# Shaping a nanobody against an SKP1-family protein

The target is an SKP1 component POZ domain-containing protein from Vitrella brassicaformis, or possibly one domain of it. The site combines helices, a strand and loops, with acidic residues alongside nonpolar ones.

Target sequence: MIKVQSADGELVEIPLEAARRSNVVKGILEGASDESQITLPIDAHLLNMVFHKYCGHYAGREIPVIKPPLQSTDHIGEVLLLEREVLGTADRQELYQVMKAADCLDLQSLLQLTYAAMACHIRFDQTGPAVALSKRSRLVKL

Starting nanobody: QVQLVESGGGLVQPGRSLRLSCAASGYGRIIKYAAWYRQAPGKQRELVASIFSDGSTNYADSVKGRFTISRDNGKNTVYLQMNSLKPEDTAVYYCNVLGNGYWGQGTQVTVSS

Folding the sequences together gives this model.
């Protein structure tokens, strides 16, 4: 476990495996010579979503590559279901905040997921229920 | 592979200024994190300043108000502006970009009257 001070002043403990998925945190840890805590410009809630929810879902596993959304209605549904399962953001504003956190942390797999989910929400709004109706079964995992 | 080159050190009198530069080569993306560390003889390496991609900065208490970290996104270069230098600032200064595990030779800063 490593100790992280959040932007809102809270101390968040993060598993080392999860921390190493962020190129920024991995790099900070490689530079450290003692057990001092690190400081990140990310609120504790977002740190928990990134390092506990998202990284916890994939603990001990490879994170699958998420292709950008295409015009296929099945792909849009699959991306939105995956985002709901792995992150469960309350709304699109929170999804955007997670995307910004992933960008700041250089956590490429999460950046890919949040980008894809944002694009899928835009396309779903433009195409409406026809996209949603093509989804016949719930996808649990990729 | 990323390579880091620190420059700008020297011998200066107390109260003077120096500007350190850290040029990163071989890095094909925007720098997300950069930091300056320093190590005086017989002491542990300490963090001096850091900057994240969103512009957030952190400074050691001993340098707040005197040192400024900055970056040039277009050139993959990180700077440390050191004003009102004190003898206690004497050290070898090292930059770190994204924590790639490489530390250059550093650049010596000596503040002596």
């Amino acid at each position: 476990m490593i100790k992280v001070q959040s932007a809102d002043g809270e101390l968040v403990e993060i598993p080392l495996e999860a921390a190493r998925r962020s190129n920024v945190v991995k790099g900070i840890l490689e530079g450290a010579s003692d057990e001092s805590q690190i400081t990140l410009p990310i609120d504790a809630h977002l740190l928990n979503m990134v390092f506990h929810k998202y990284c916890g879902h994939y603990a001990g596993r490879e994170i699958p590559v998420i292709k950008p959304p295409l015009q296929s209605t099945d792909h849009i549904g699959e991306v939105l279901l995956l985002e709901r399962e792995v992150l469960g953001t309350a709304d699109r504003q929170e999804l955007y905040q997670v995307m910004k956190a992933a960008d700041c942390l250089d956590l490429q797999s999460l950046l890919q997921l949040t980008y894809a989910a944002m694009a899928c929400h835009i396309r779903f709004d433009q195409t409406g229920p026809a996209v949603a109706l093509s989804k016949r079964s719930r996808l649990v995992k990729l | 592979q990323v390579q880091l080159v620190e420059s700008g050190g020297g011998l200066v009198q107390p109260g003077r200024s120096l500007r350190l530069s850290c040029a990163a080569s071989g890095y094909g993306r925007i720098i997300k994190y950069a930091a300056w560390y320093r190590q005086a003889p017989g002491k542990q390496r300490e963090l001096v300043a850091s900057i994240f991609s969103d512009g957030s900065t952190n400074y050691a208490d001993s340098v707040k108000g005197r040192f400024t970290i900055s970056r040039d996104n277009g050139k993959n270069t990180v700077y440390l502006q050191m004003n009102s230098l004190k003898p206690e600032d004497t050290a070898v200064y090292y930059c770190n970009v994204l924590g790639n595990g490489y530390w250059g030779q550093g650049t010596q800063v000596t503040v002596s009257s």

All structures and binding effects here are computed, not measured.

Each mutant is made from, and compared with, the best design so far, called the reference. Edited residues belong to the binder, and the residues they contact belong to the target. Numbering runs sequentially along each chain, without an antibody scheme.

## CDR3 and the aromatic contacts

Problem: Binder N58 grazes target T39, while L98 in CDR3 grazes target N23, V24, G27 and D106. Could N58->K with L98->Q weaken the interaction?

Solution: Unlikely; it is predicted to strengthen, and both edits carry forward. Q98 packs against N23, V24 and D106 and hydrogen-bonds to D106, while K58 brushes E35. Binder G99 gains a backbone hydrogen bond with N23 and N100 meets K26, though S56 loosens from P41. An amide plausibly suits this polar spot better than leucine, but neither edit is tested alone.

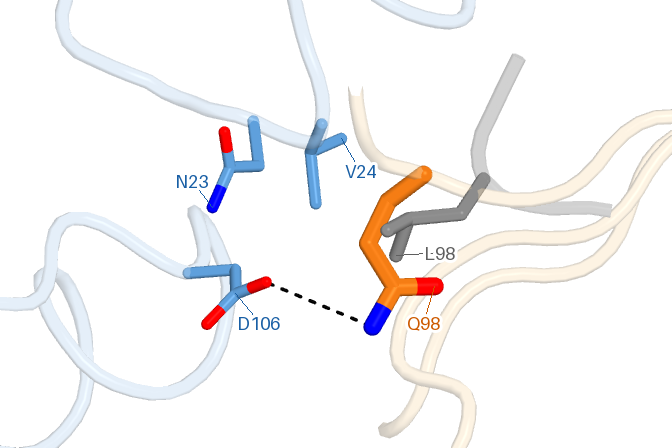
L98->Q beside target N23, V24 and D106, with the old side chain gray, the new one orange and target residues blue. Here and below, any dashes link polar atoms that lie close in one sampled model; the description keeps to bonds found in a majority of the models.

Problem: Binder Y33 rests on target V24 and I28, and G99 bonds backbone to backbone with N23. Weaker or stronger: the binder with Y33->F and G99->N?

Solution: Far weaker in the prediction, with no reliable placement on the target. Losing tyrosine's hydroxyl or glycine's flexibility could be responsible.

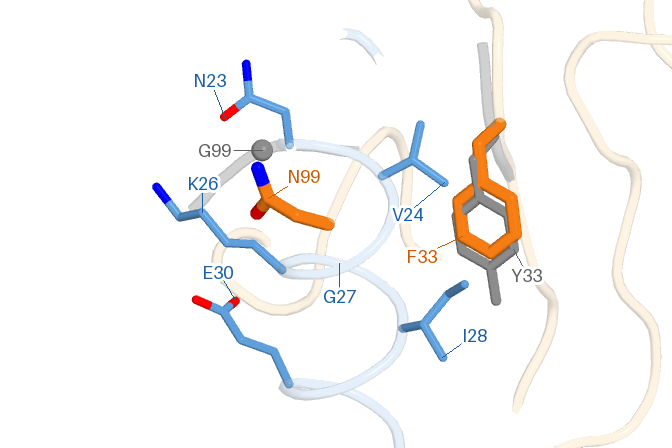
Y33->F and G99->N, overlaid on the reference pose near target N23, V24 and I28.

Problem: Binder F52 shares target V24 and I28 with Y33 and also covers L40 and P41. Does Y33->M with F52->I lose or gain affinity?

Solution: It loses much of its predicted affinity, and its position becomes uncertain. Both replacements are hydrophobic, so ring shape may matter at one or both positions.

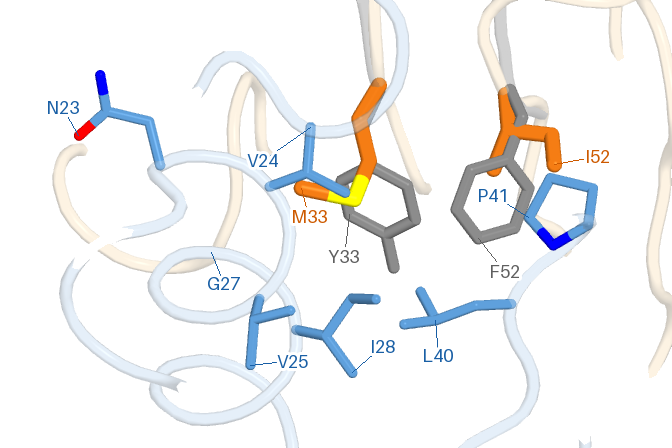
Y33->M and F52->I, overlaid on the reference pose near target V24, I28, L40 and P41.

Problem: Binder N96 lightly touches target G27. Is the N96->T mutant a better binder than the reference?

Solution: No, it is predicted to be poorer. T96 makes no lasting contact, perhaps because its short, branched side chain cannot reach the helix.

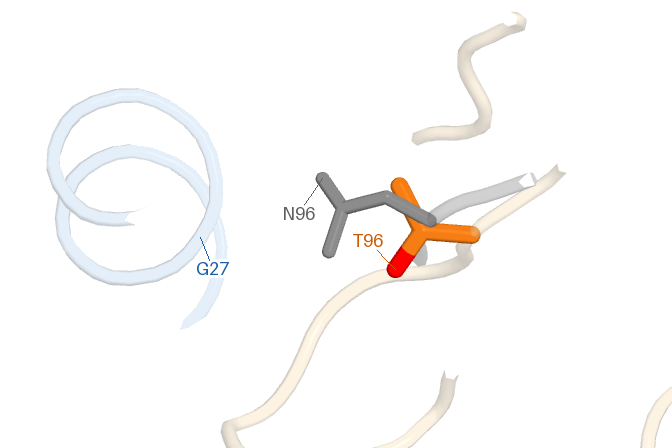
N96->T beside target G27.

## Contacts across the three binding loops

Problem: Binder S53 in CDR2 skims target C104. Could S53->V weaken the interaction?

Solution: Yes, weaker binding is predicted. V53 still only skims C104, while binder Q98, N100 and G101 lose contacts with N23, K26 and E30, respectively. Valine may shift how the whole nanobody sits.

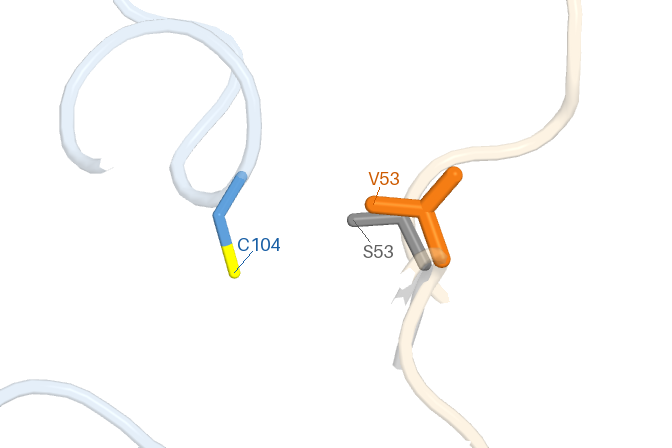
S53->V beside target C104.

Problem: Binder R29 forms a salt bridge with target D106, and F52 covers the nonpolar patch around I28. Weaker or stronger: R29->F with F52->N?

Solution: Much weaker, as modelled, and no convincing complex emerges. Removing a charge pair and putting an amide against nonpolar residues could each be costly.

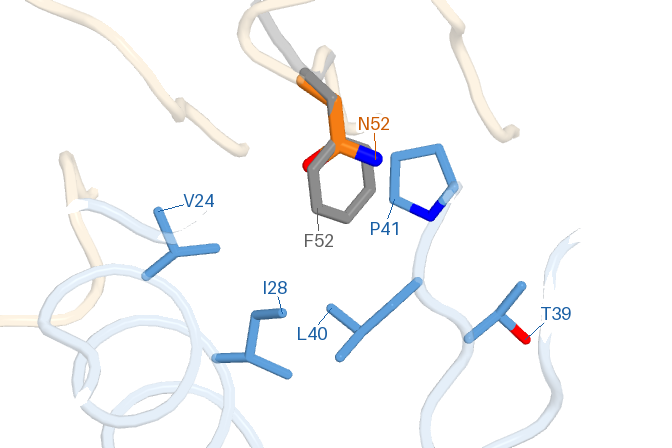
F52->N, overlaid on the reference pose near target V24, I28, L40 and P41.

Problem: Binder Q98 hydrogen-bonds to target D106, and N100 leans on K26. Is affinity lost or gained with Q98->L and N100->P?

Solution: Predicted affinity falls sharply, with no dependable pose. Leucine gives up the hydrogen bond and proline may distort CDR3, though their effects cannot be separated.

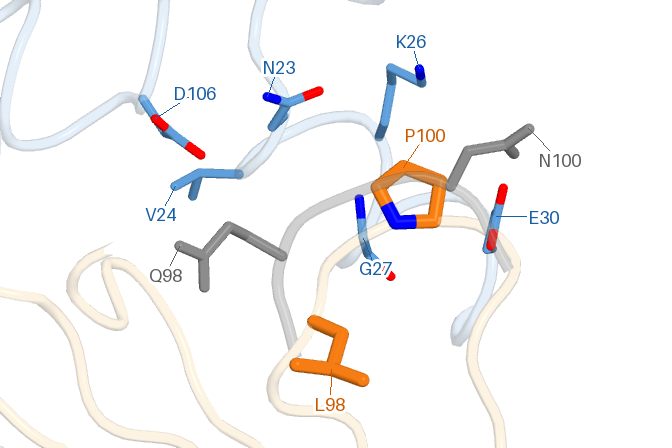
Q98->L and N100->P, overlaid on the reference pose near target N23, K26 and D106.

Problem: Binder N100 contacts target K26, and G101 donates a backbone hydrogen bond to E30. Does N100->L with G101->P make a better binder?

Solution: No, a far poorer one is predicted, without a clear docking position. Proline lacks the backbone hydrogen needed for that bond, and leucine may also fit badly.

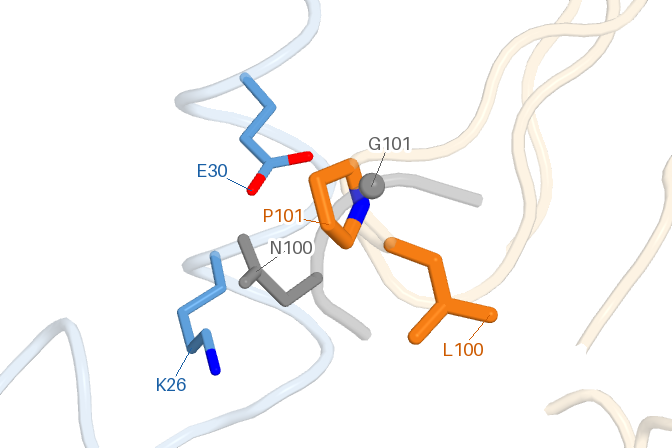
N100->L and G101->P, overlaid on the reference pose near target K26 and E30.

Problem: Binder R29 pairs with target D106, while K58 brushes E35. Could R29->Y with K58->E weaken the interaction?

Solution: Yes, it is expected to. Y29 holds no steady contact, and E58 settles against T39. Binder F52 trades I28 for C104, while D54 and Q98 lose packing with P41 and N23, respectively. Both edits make the binder more negative, which probably suits this acidic site poorly.

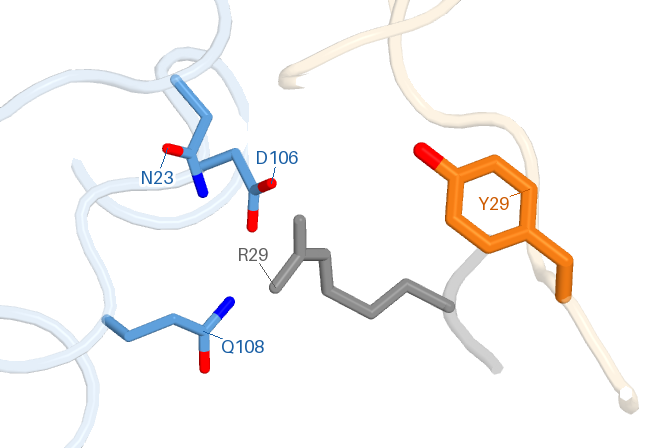
R29->Y near target N23, D106 and Q108.

Problem: Binder Q98 and G99 hydrogen-bond to target D106 and N23, respectively. Does Q98->F with G99->T lose or gain affinity?

Solution: A large loss is computed, and the bound arrangement is unresolved. Phenylalanine cannot replace glutamine's hydrogen bond, and threonine may strain the loop.

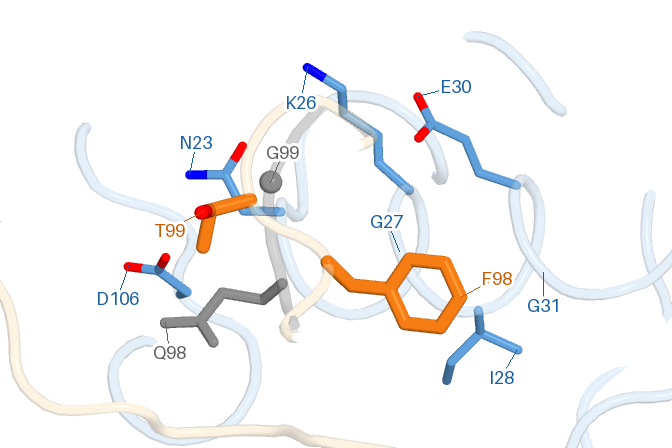
Q98->F and G99->T, overlaid on the reference pose near target N23, G27 and D106.

Problem: Binder K32 forms a salt bridge with target D103 and touches D106, while Y33 lies against V24 and I28. Is the mutant with K32->I and Y33->N a better binder?

Solution: No, it is modelled as much poorer and cannot be placed confidently. CDR1 loses both a charge and a ring, and either could matter.

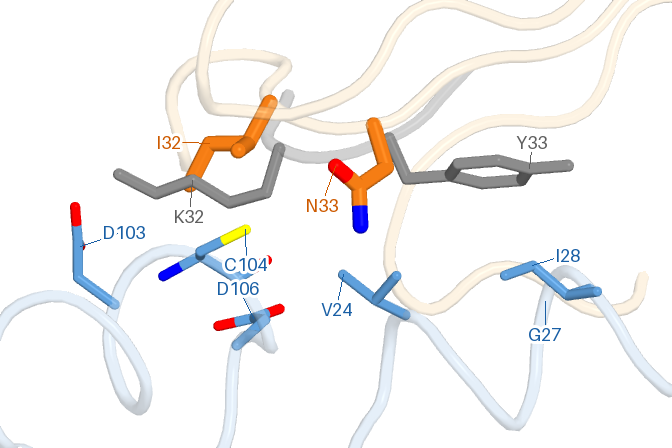
K32->I and Y33->N, overlaid on the reference pose near target V24, I28, D103 and D106.

Problem: Binder F52 spans target V24, I28, L40 and P41, whereas N96 just reaches G27. Does F52->P with N96->Y improve on the reference?

Solution: No, predicted binding is far poorer, with no trustworthy pose. Proline probably leaves the patch uncovered, and tyrosine may crowd the helix.

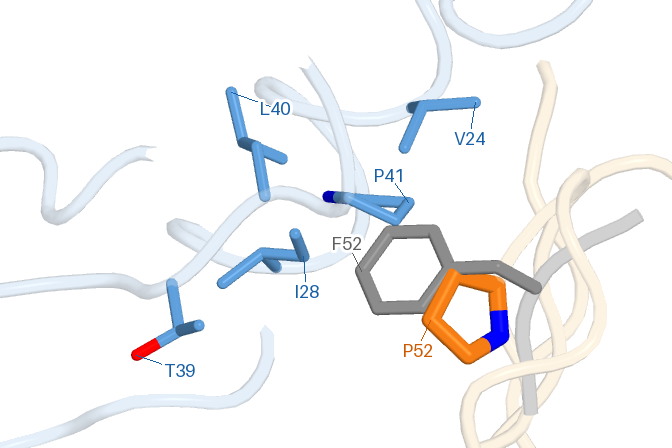
F52->P, overlaid on the reference pose near target V24, I28, L40 and P41.

Problem: Binder K32 pairs with target D103, and the G101 backbone bonds to E30. Could K32->R with G101->Y weaken the interaction?

Solution: Yes, severely, according to the prediction, and the geometry becomes uncertain. Arginine keeps the charge, so size or shape at either position is the likelier problem.

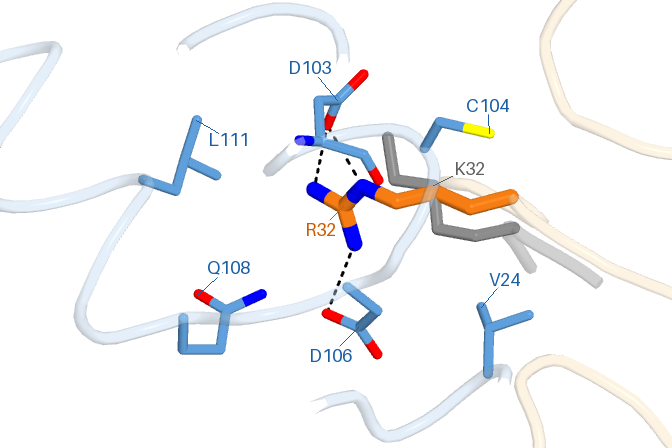
K32->R near target D103, C104 and D106.

## Around target P41 and the helix face

Problem: Binder S56 and N96 make only glancing contact with target P41 and G27, respectively. Weaker or stronger: S56->T with N96->M?

Solution: Stronger, by prediction, and this mutant becomes the reference. T56 now packs against P41, and M96 against G27. Threonine's extra methyl may suit the proline ring, while flexible methionine may fill the space beside glycine. Either edit or both could supply the gain.

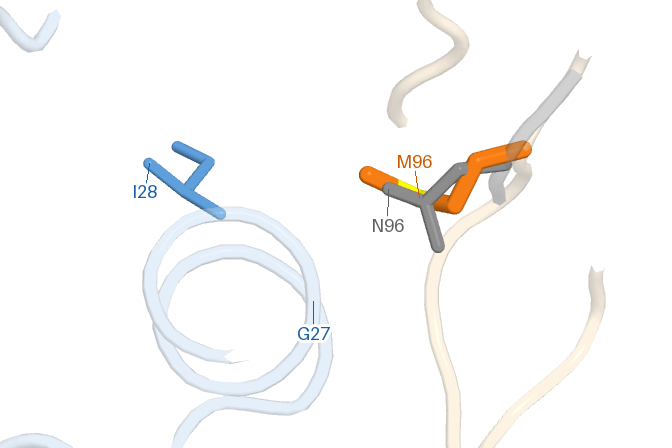
N96->M beside target G27 and I28.

Problem: Binder D54 in CDR2 sits against target P41. Does D54->V lose or gain affinity?

Solution: It gains predicted affinity, and the edit is kept. V54 contacts both P41 and C104, although binder R45 loses a hydrogen bond to the backbone of target E30. Valine probably suits these nonpolar neighbours better than a carboxylate, which is costly to shield from water.

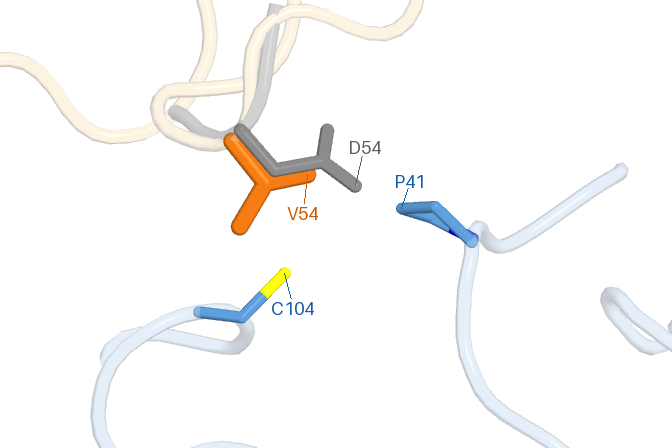
D54->V beside target P41 and C104.

Problem: Binder T56 rests on target P41, and G101 bonds through its backbone to E30. Does T56->A with G101->R give a better binder?

Solution: No, a much poorer one is expected. A56 still contacts P41, but R101 only grazes E30, and binder framework residue W103 loses its hydrogen bond to E30. This suggests that an opposite charge cannot replace well-placed hydrogen bonds, though alanine may contribute to the loss.

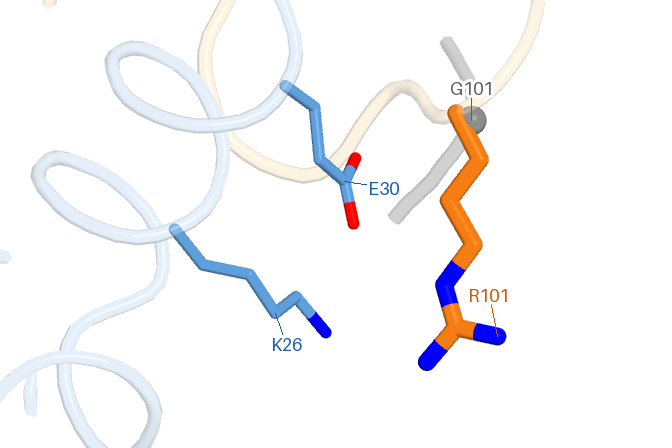
G101->R beside target K26 and E30.

Problem: Binder G99 shares a backbone hydrogen bond with target N23. Could G99->L weaken the interaction?

Solution: Yes, the predicted weakening is large. L99 packs against N23, but the backbone bond disappears. Binder N100 gains a hydrogen bond to K26, while W103 loses its bond to E30. The loop probably needs glycine's small size or flexibility, consistent with the earlier asparagine and threonine mutants.

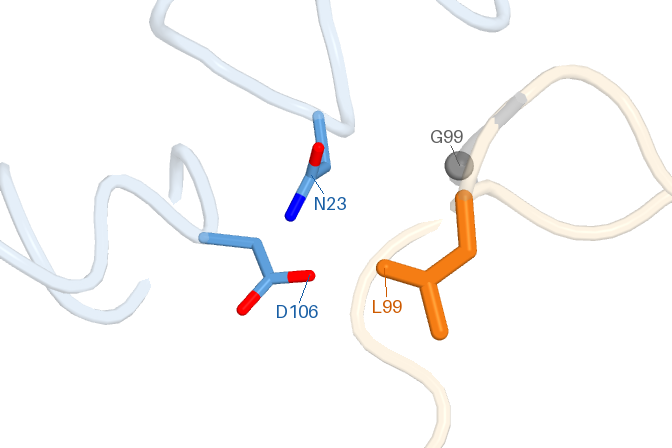
G99->L near target N23 and D106.

Problem: Binder R29 pairs with target D106, and Y33 covers V24 and I28. Weaker or stronger: R29->W with Y33->L?

Solution: Far weaker, as computed, with no reliable bound structure. The missing charge, the missing tyrosine ring or both may explain it.

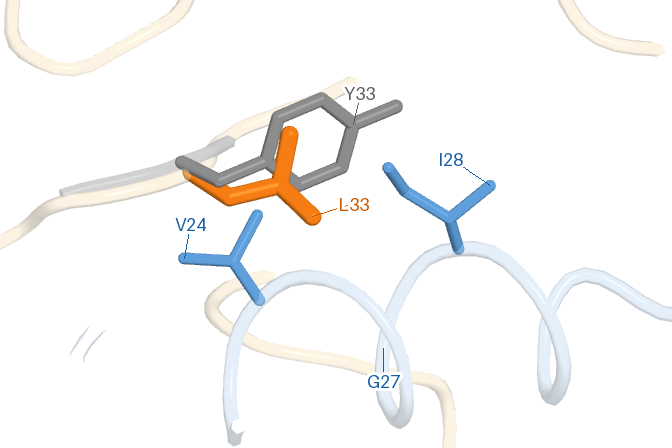
Y33->L, overlaid on the reference pose near target V24, G27 and I28.

## The whole interface

The best design carries D54->V, S56->T, N58->K, N96->M and L98->Q, and is predicted to bind far better than the starting nanobody. Its confidently modelled interface includes a salt bridge from binder K58 to target E35.

Final sequence: QVQLVESGGGLVQPGRSLRLSCAASGYGRIIKYAAWYRQAPGKQRELVASIFSVGTTKYADSVKGRFTISRDNGKNTVYLQMNSLKPEDTAVYYCMVQGNGYWGQGTQVTVSS

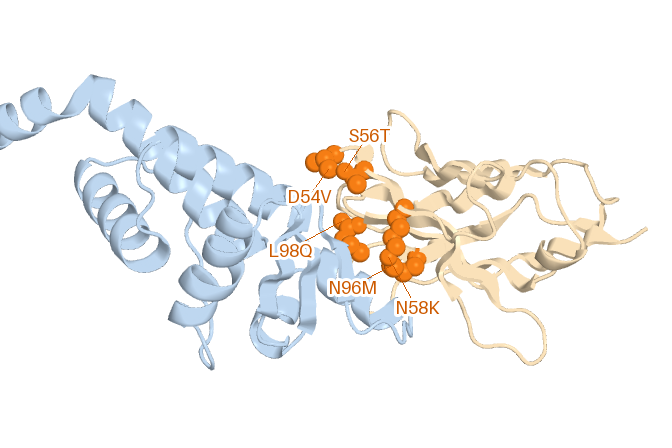
The final complex, with the target pale blue, the binder pale orange and side chains that differ from the start as orange spheres.

The predictions favor aromatic rings at binder positions 33 and 52, over target V24 and I28. Around them, they favor nonpolar packing from binder V54, T56 and M96. The target's acids are matched by positive side chains at binder positions 29, 32 and 58 and by an amide at 98. Binder G99 and G101 supply backbone hydrogen bonds to target N23 and E30.

The predictions disfavor enlarging those glycines, putting proline in the contact loops, replacing the rings, removing positive charge, or placing valine at 53 or threonine at 96. Only positions 53, 54, 96 and 99 are probed by single edits, so the other preferences are less certain.